Interviewer: The target is bacterial bS6, a protein of the small ribosomal subunit. The site spans a face and an edge of its beta sheet, with a neighboring loop and helix.

The target sequence is: MGSYEGMFILSGELEGEFLEKEVDYIKNEIVKQLGEISEAKLLGKRRLAYPIKKMQQGIYLLINFISKPDVVEVILKRVRLNQALLRALIFRKEKNSTNEIRD

The starting minibinder is: DDNEILKWKDKFDFDEKKGILTIIFKSKKRELKIKLKGISPKAKKHIDEFRNKIKSKGGKFSLTELKIAAFQFAVLLRDKGLPPGEDIVLTEN

The two are predicted to dock like this:
């Protein structure tokens, strides 16, 4: 099991129930692969570093989750089939040892 | 409203042999290491541009800003046909 942080850029044209539906789609793809979501956070509409599909803005979504390493690529492939998703990457998170456990 | 500010440690280490880019940021709370693997030597121009962007902000980022910046850089490389490896790692101390 590993700890991951996915960042997803959704179409800046999404709002209301349509935005919620696309967010739920991404969450469901993680859950389908037995991923456990610890936090999902909309960072809001933000300017893109460069235009994507002629859009100057996108909606940034950050999801922290725990899963097996081998399903991370499957999750990415599945969510990237979504036409409302502009870009997606998943970062692996690591924490160095601390003295707290050995006190 | 995350008020944590991470400062660049003036280390922007690209190991061309291994294709590993390492960037280190530190706050009062943590040290955050961003490691991107599988980076082509052909990405050197984009790596230098990213370094300049970090310098132009005075090397100071909120945690959210830093994650977005790292994400945007990795996306840029992929869009240029120069993807980082699948193993993009954030390490905390």

How do they meet?

Designer: Every structure and outcome here is a computed prediction about the interface, not a measurement. The binder's second helix lies across the sheet, setting Phe71 among target Met7, Ile9, Tyr60 and Leu89. Its sixth strand pairs with the backbone of target Arg92, Glu94 and Asn96.

Interviewer: What does p.Phe71Ile/p.Val89Met/p.Asn93Ser do?

Designer: It ranks far worse than the start, with no reliable binding arrangement predicted. Isoleucine may fail to fill the space under Phe71's broad ring, though the two sixth-strand swaps could contribute.

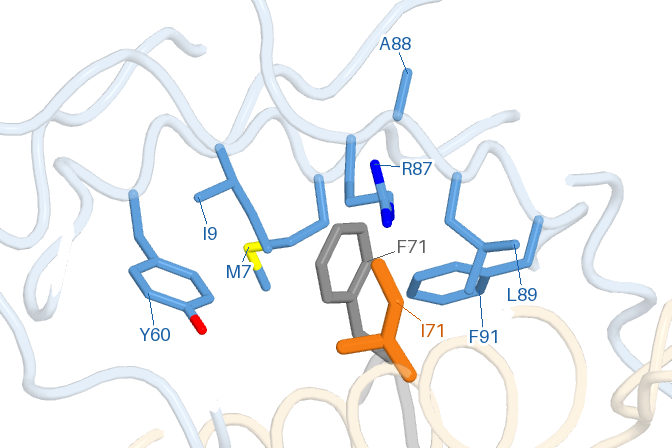
The p.Phe71Ile swap near target Met7, Tyr60 and Leu89, with the old side chain gray, the new one orange and target residues blue. Only one of the repeated predictions is pictured each time, with dashes for its possible hydrogen bonds; the text goes by what most predictions agree on, which may be fewer bonds.

Interviewer: And p.Ala70Leu/p.Val75Met, both in the helix?

Designer: The ranking is essentially unchanged, so the start remains the running best. Leu70 rests on target Phe91, as alanine does. Met75 reaches target Tyr50 and Ile52 but gives up target Leu89, while binder Ile68 leaves target Met7. Gains and losses may cancel.

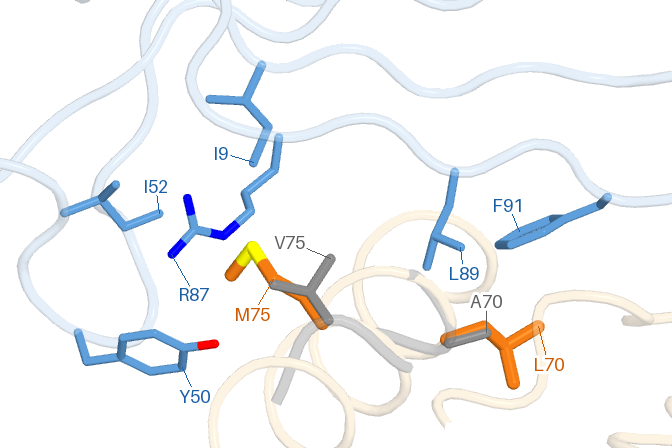
The p.Ala70Leu/p.Val75Met swaps beside target Tyr50, Ile52 and Phe91.

Interviewer: How about p.Asp79Leu/p.Ile88Leu?

Designer: That design underperforms badly in silico and cannot be placed confidently on the target. Binder Asp79, on the helix, hydrogen-bonds to target Tyr50 and forms a salt bridge with target Arg87. Leucine can do neither. Reshaping strand residue 88, beside target Phe91, may also matter.

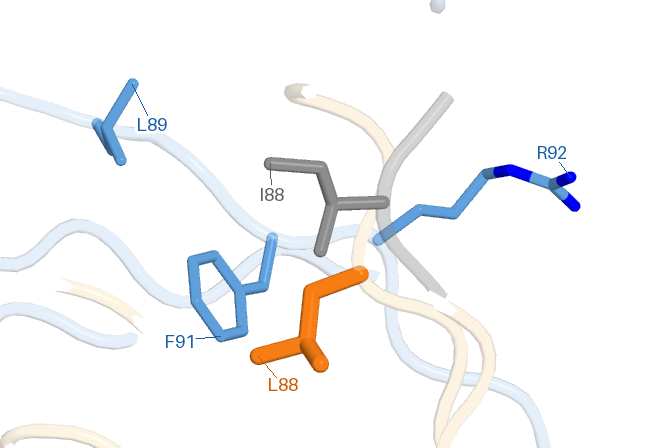
The p.Ile88Leu swap overlaid on the earlier pose, near target Leu89, Phe91 and Arg92.

Interviewer: What happens with p.Thr64Ile/p.Ala70Leu?

Designer: It ranks better and becomes the running best. These helix positions keep their partners, target Leu43 and Phe91 respectively. Larger, more hydrophobic side chains plausibly cover those nonpolar residues more fully, although neither swap appears alone.

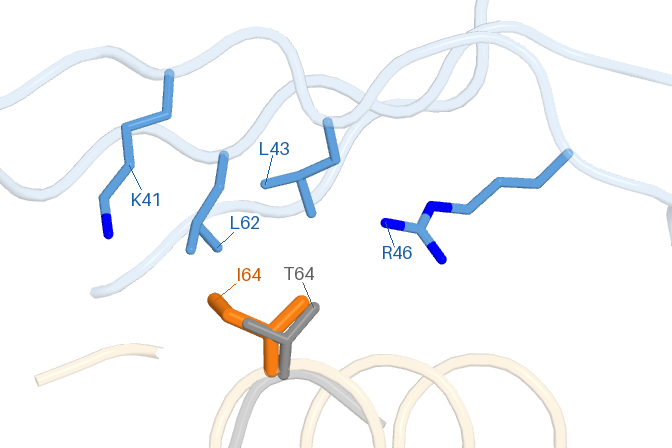
The p.Thr64Ile swap near target Lys41, Leu43 and Leu62.

Interviewer: Building on that, p.Gln72Leu/p.Arg78Asp/p.Ile88Val?

Designer: The combination is computed to be strongly unfavorable. On the helix, Leu72 loses glutamine's hydrogen bond to target Tyr60 and only grazes the surface. Asp78 removes a like-charge encounter with target Arg80 but finds no steady partner, while Val88 preserves the strand pairing. The missing hydrogen bond is one possible cause.

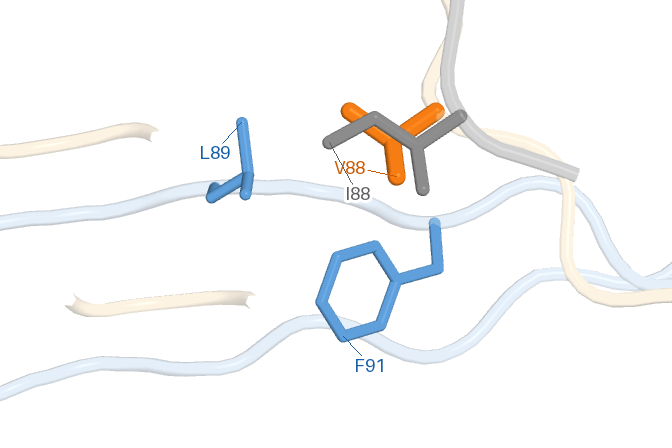
The p.Ile88Val swap beside target Leu89 and Phe91.

Interviewer: What of p.Ile68Val/p.Asp79Ser/p.Ile88Leu/p.Asn93Ile?

Designer: It ranks far below the running best. Helix residue Ile68 touches target Met7, Leu43 and Arg46, whereas the shorter valine keeps only the arginine. Ser79 loses aspartate's hydrogen bond and salt bridge, and Ile93 drops a hydrogen bond to target Asn96. These losses probably add up.

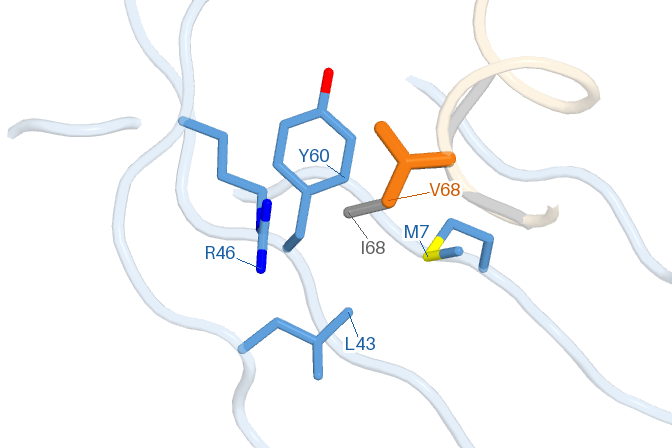
The p.Ile68Val swap among target Met7, Leu43 and Arg46.

Interviewer: And p.Ile64Thr/p.Ala74Lys/p.Ile88Leu?

Designer: This set is predicted to destabilize the complex greatly. Thr64 still meets target Leu43, but the binder shifts. Helix residue Lys74 now lies against target Phe91, which binder residues 70 and 88 both leave, and residue 88 loses its backbone bond to target Arg92. The long lysine may crowd the space between helix and strand.

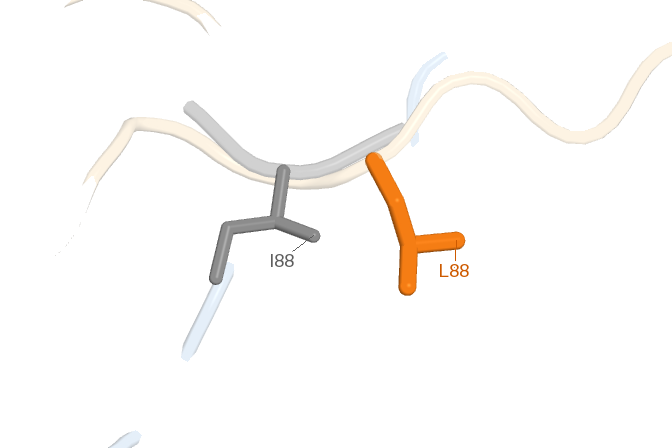
The p.Ile88Leu swap, with the old binder overlaid on the new pose.

Interviewer: Where does p.Arg78Leu/p.Gly85Val land?

Designer: About level with the running best, so it is not kept. Neither Leu78 nor loop residue Val85 holds a target contact. The like-charge pairing with target Arg80 disappears and binder Asp87 gains a salt bridge to target Arg92, perhaps offset by binder Ile68 slipping off target Leu43.

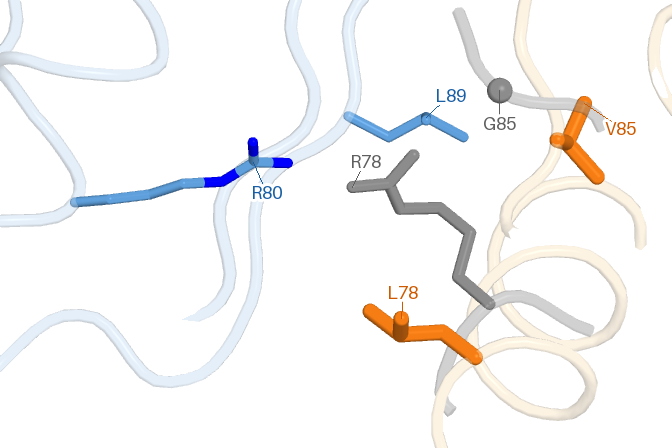
The p.Arg78Leu/p.Gly85Val swaps near target Arg80 and Leu89.

Interviewer: What about the charge reversals p.Asp2Lys/p.Glu92Arg?

Designer: They underperform in silico. Binder Asp2, in a terminal loop, forms a salt bridge with target Lys41 that another lysine cannot make. Binder residue 92 keeps a hydrogen bond to target Asn96 but stops pairing with target Glu94. Either loss could explain the drop.

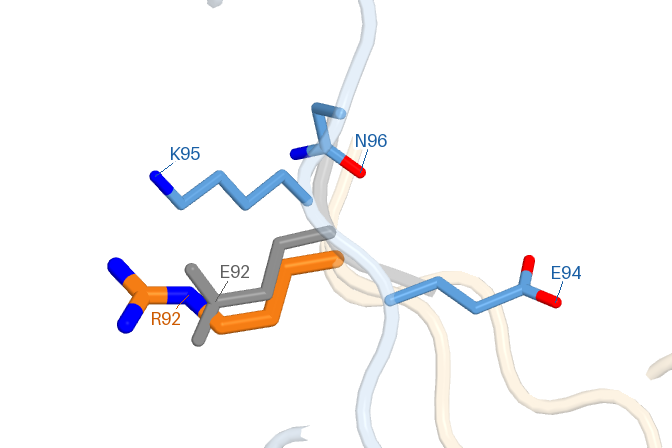
The p.Glu92Arg swap alongside target Glu94, Lys95 and Asn96.

Interviewer: How does p.Ile68Gln/p.Ile88Val/p.Val89Arg fare?

Designer: It ranks much worse. Gln68 merely brushes isoleucine's former partners, the binder moves, and residues 88 and 89 lose their hold on target Phe91, Arg92 and Glu94. A polar amide likely suits the patch around target Met7 and Leu43 poorly, and the new arginine may be repelled by target Arg92.

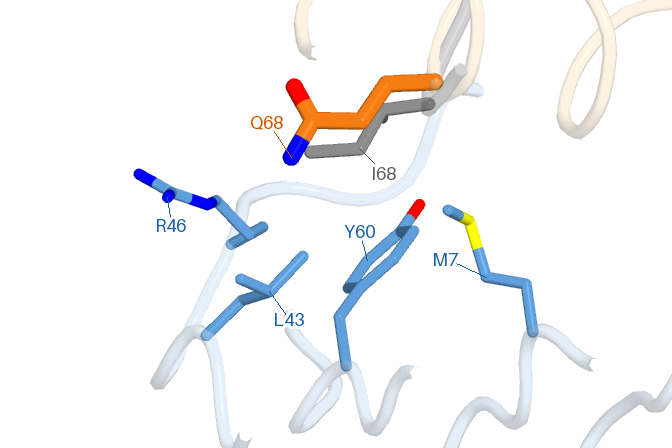
The p.Ile68Gln swap near target Met7, Leu43 and Arg46.

Interviewer: And p.Leu70Pro/p.Glu86Lys/p.Leu90Ile/p.Glu92Lys?

Designer: Together they are computed to be highly unfavorable. Binder residues 70 and 90 leave target Phe91, the strand pairing through binder residues 90 and 92 is lost, and loop residue Lys86 bonds to target Ile101 in a displaced pose. Proline lacks the backbone hydrogen a helix needs, which may contribute.

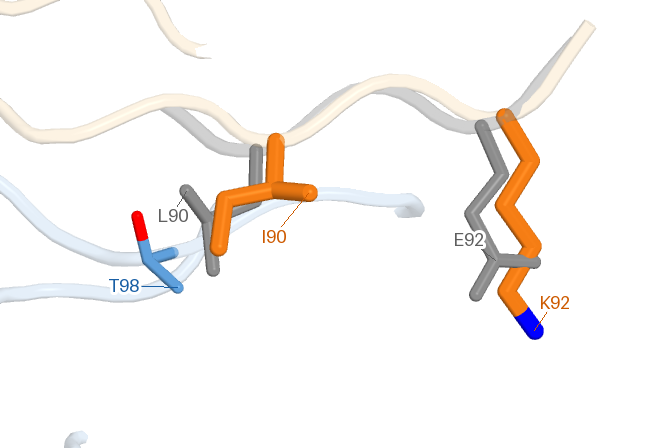
The p.Leu90Ile/p.Glu92Lys swaps near target Thr98, with the old binder overlaid on the new pose.

Interviewer: What comes of p.Lys35Glu/p.Gln72Glu/p.Ile88Val?

Designer: This design outperforms the running best in silico and replaces it. Glu72 retains the hydrogen bond to target Tyr60, Val88 keeps isoleucine's contacts, and Glu35, on the fourth strand, has no steady target partner. Elsewhere, binder Glu86 gains a salt bridge with target Arg80, while binder Thr91 loses a hydrogen bond. Extra negative charge may suit this arginine-rich site, but the swapped residues' own contacts do not explain the gain.

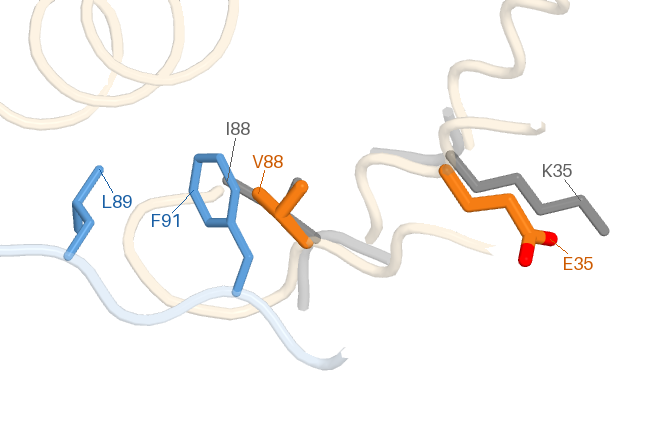
The p.Lys35Glu/p.Ile88Val swaps, shown with target Leu89 and Phe91.

Interviewer: From there, p.Glu72Pro/p.Arg78Ala/p.Leu90Met/p.Glu92Asp?

Designer: The design ranks far worse, and no dependable complex emerges. Proline cannot make glutamate's bond to target Tyr60 and may kink the helix. Two residues of the pairing strand also change, so the cause stays uncertain.

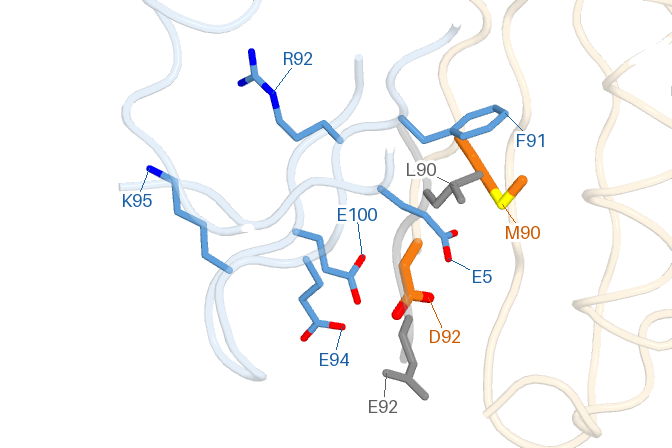
The p.Leu90Met/p.Glu92Asp swaps near target Phe91, Arg92 and Glu94.

Interviewer: What does p.Ile68Lys/p.Asp79Ala give?

Designer: It underperforms severely in silico, leaving the binder's placement unresolved. Lysine would bring a charge to target Met7 and Leu43, and alanine cannot reproduce aspartate's bonds to target Tyr50 and Arg87. Both are plausible costs.

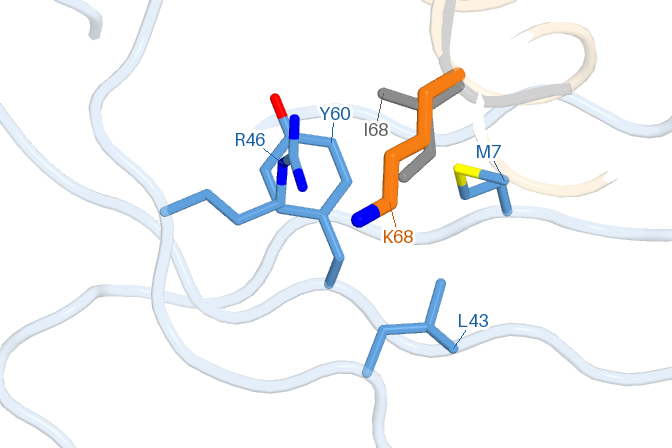
The p.Ile68Lys swap overlaid on the earlier pose, by target Met7, Leu43 and Arg46.

Interviewer: And p.Ile64Leu/p.Phe71Gln/p.Glu72Asn/p.Glu86Tyr?

Designer: These swaps are predicted to destabilize the complex substantially. Leu64 still touches target Leu43. Gln71 bonds to the backbone of target Met7 but loses the ring's packing against target Tyr60, Arg87 and Ala88. The shorter Asn72 misses target Tyr60, and Tyr86 forfeits the salt bridge to target Arg80. The new bond apparently cannot compensate.

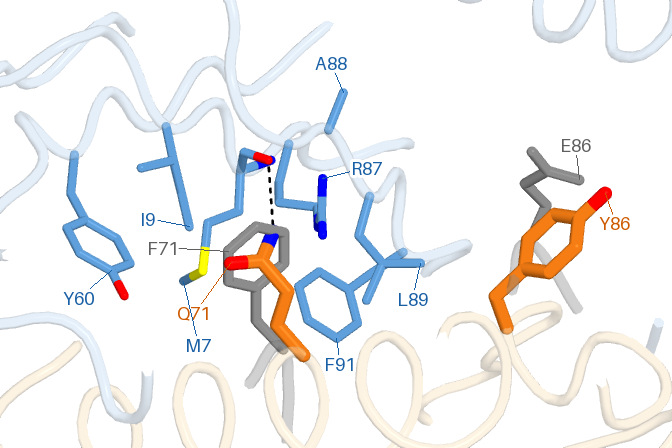
The p.Phe71Gln/p.Glu86Tyr swaps with target Met7, Tyr60, Arg87 and Leu89.

Interviewer: How about p.Leu36Met/p.Val75Met/p.Pro83Leu/p.Val89Thr?

Designer: It ranks better and takes over as the running best. Met75 keeps valine's contacts with target Arg87 and Leu89 and adds target Ile9, Tyr50 and Ile52, including a backbone hydrogen bond with the tyrosine. Thr89 adds a hydrogen bond to target Arg92. Strand residue Met36 and loop residue Leu83 make no lasting target contact. Broader packing and the new bonds may help, but Met75 also appears in the earlier tie, so it cannot take sole credit.

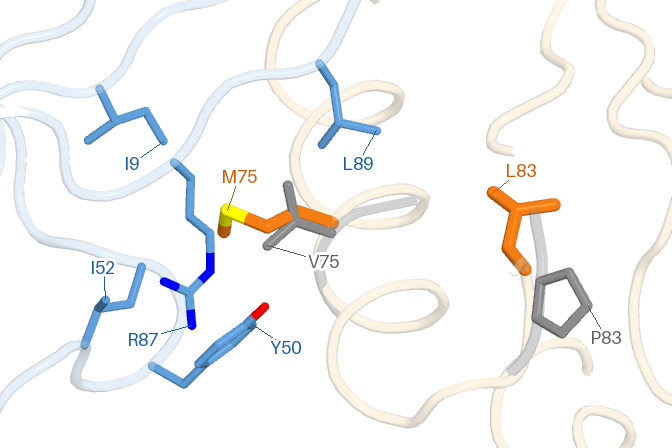
The p.Val75Met/p.Pro83Leu swaps, shown with target Ile9, Tyr50, Ile52 and Arg87.

Interviewer: What happens with p.Glu72Val/p.Met75Glu/p.Asp79Ser?

Designer: The change is computed to be very unfavorable. Glu75 forms a salt bridge with target Arg87 but sheds most of methionine's packing. Val72 touches target Ala49 instead of bonding to target Tyr60, and Ser79 disengages. Relocating the salt bridge seems not to repay those losses.

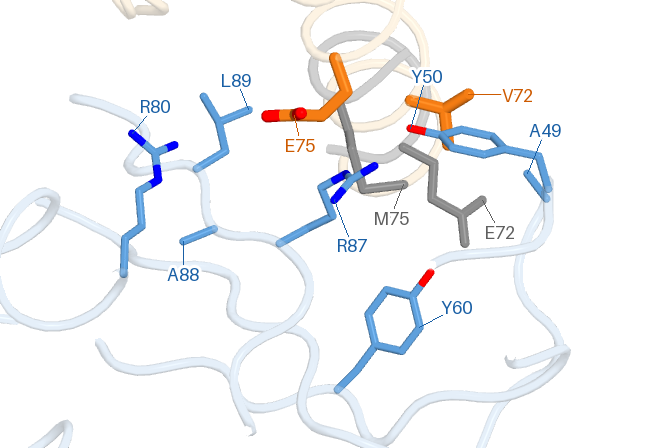
The p.Glu72Val/p.Met75Glu swaps near target Ala49, Tyr60 and Arg87.

Interviewer: Which design is best overall?

Designer: The one carrying p.Lys35Glu/p.Leu36Met/p.Thr64Ile/p.Ala70Leu/p.Gln72Glu/p.Val75Met/p.Pro83Leu/p.Ile88Val/p.Val89Thr. It ranks far better than the start, with a confidently predicted interface.

Its sequence is: DDNEILKWKDKFDFDEKKGILTIIFKSKKRELKIEMKGISPKAKKHIDEFRNKIKSKGGKFSLIELKIALFEFAMLLRDKGLLPGEDVTLTEN

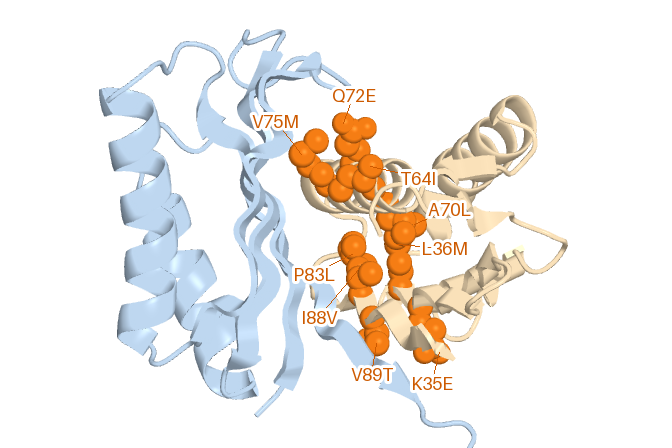
The whole final complex, with the target pale blue, the binder pale orange and side chains that differ from the start as orange spheres.

Interviewer: So what does this target want from a binder?

Designer: The swaps come in groups, so individual preferences are inferences. The predictions favor a helix with a hydrophobic face: isoleucines at 64 and 68 over target Leu43, leucine at 70 against target Phe91, an aromatic ring at 71 on the sheet, and methionine or valine at 75 by target Arg87. Beside these, they favor glutamate or glutamine at 72 bonding to target Tyr60, and acidic residues at 2, 79 and 86 facing target Lys41, Arg87 and Arg80 respectively.

They also favor a strand paired along target Arg92 to Asn96 through binder positions 88, 90 and 92. Valine or isoleucine at 88 and leucine at 90 cover target Phe91, while threonine at 89 offers a hydrogen bond.

The features to avoid are those seen in the lower-ranked designs: proline in the helix, polar or smaller residues at 68 and 71, loss of binder Asp79, leucine at 88, and added positive charge at the interface.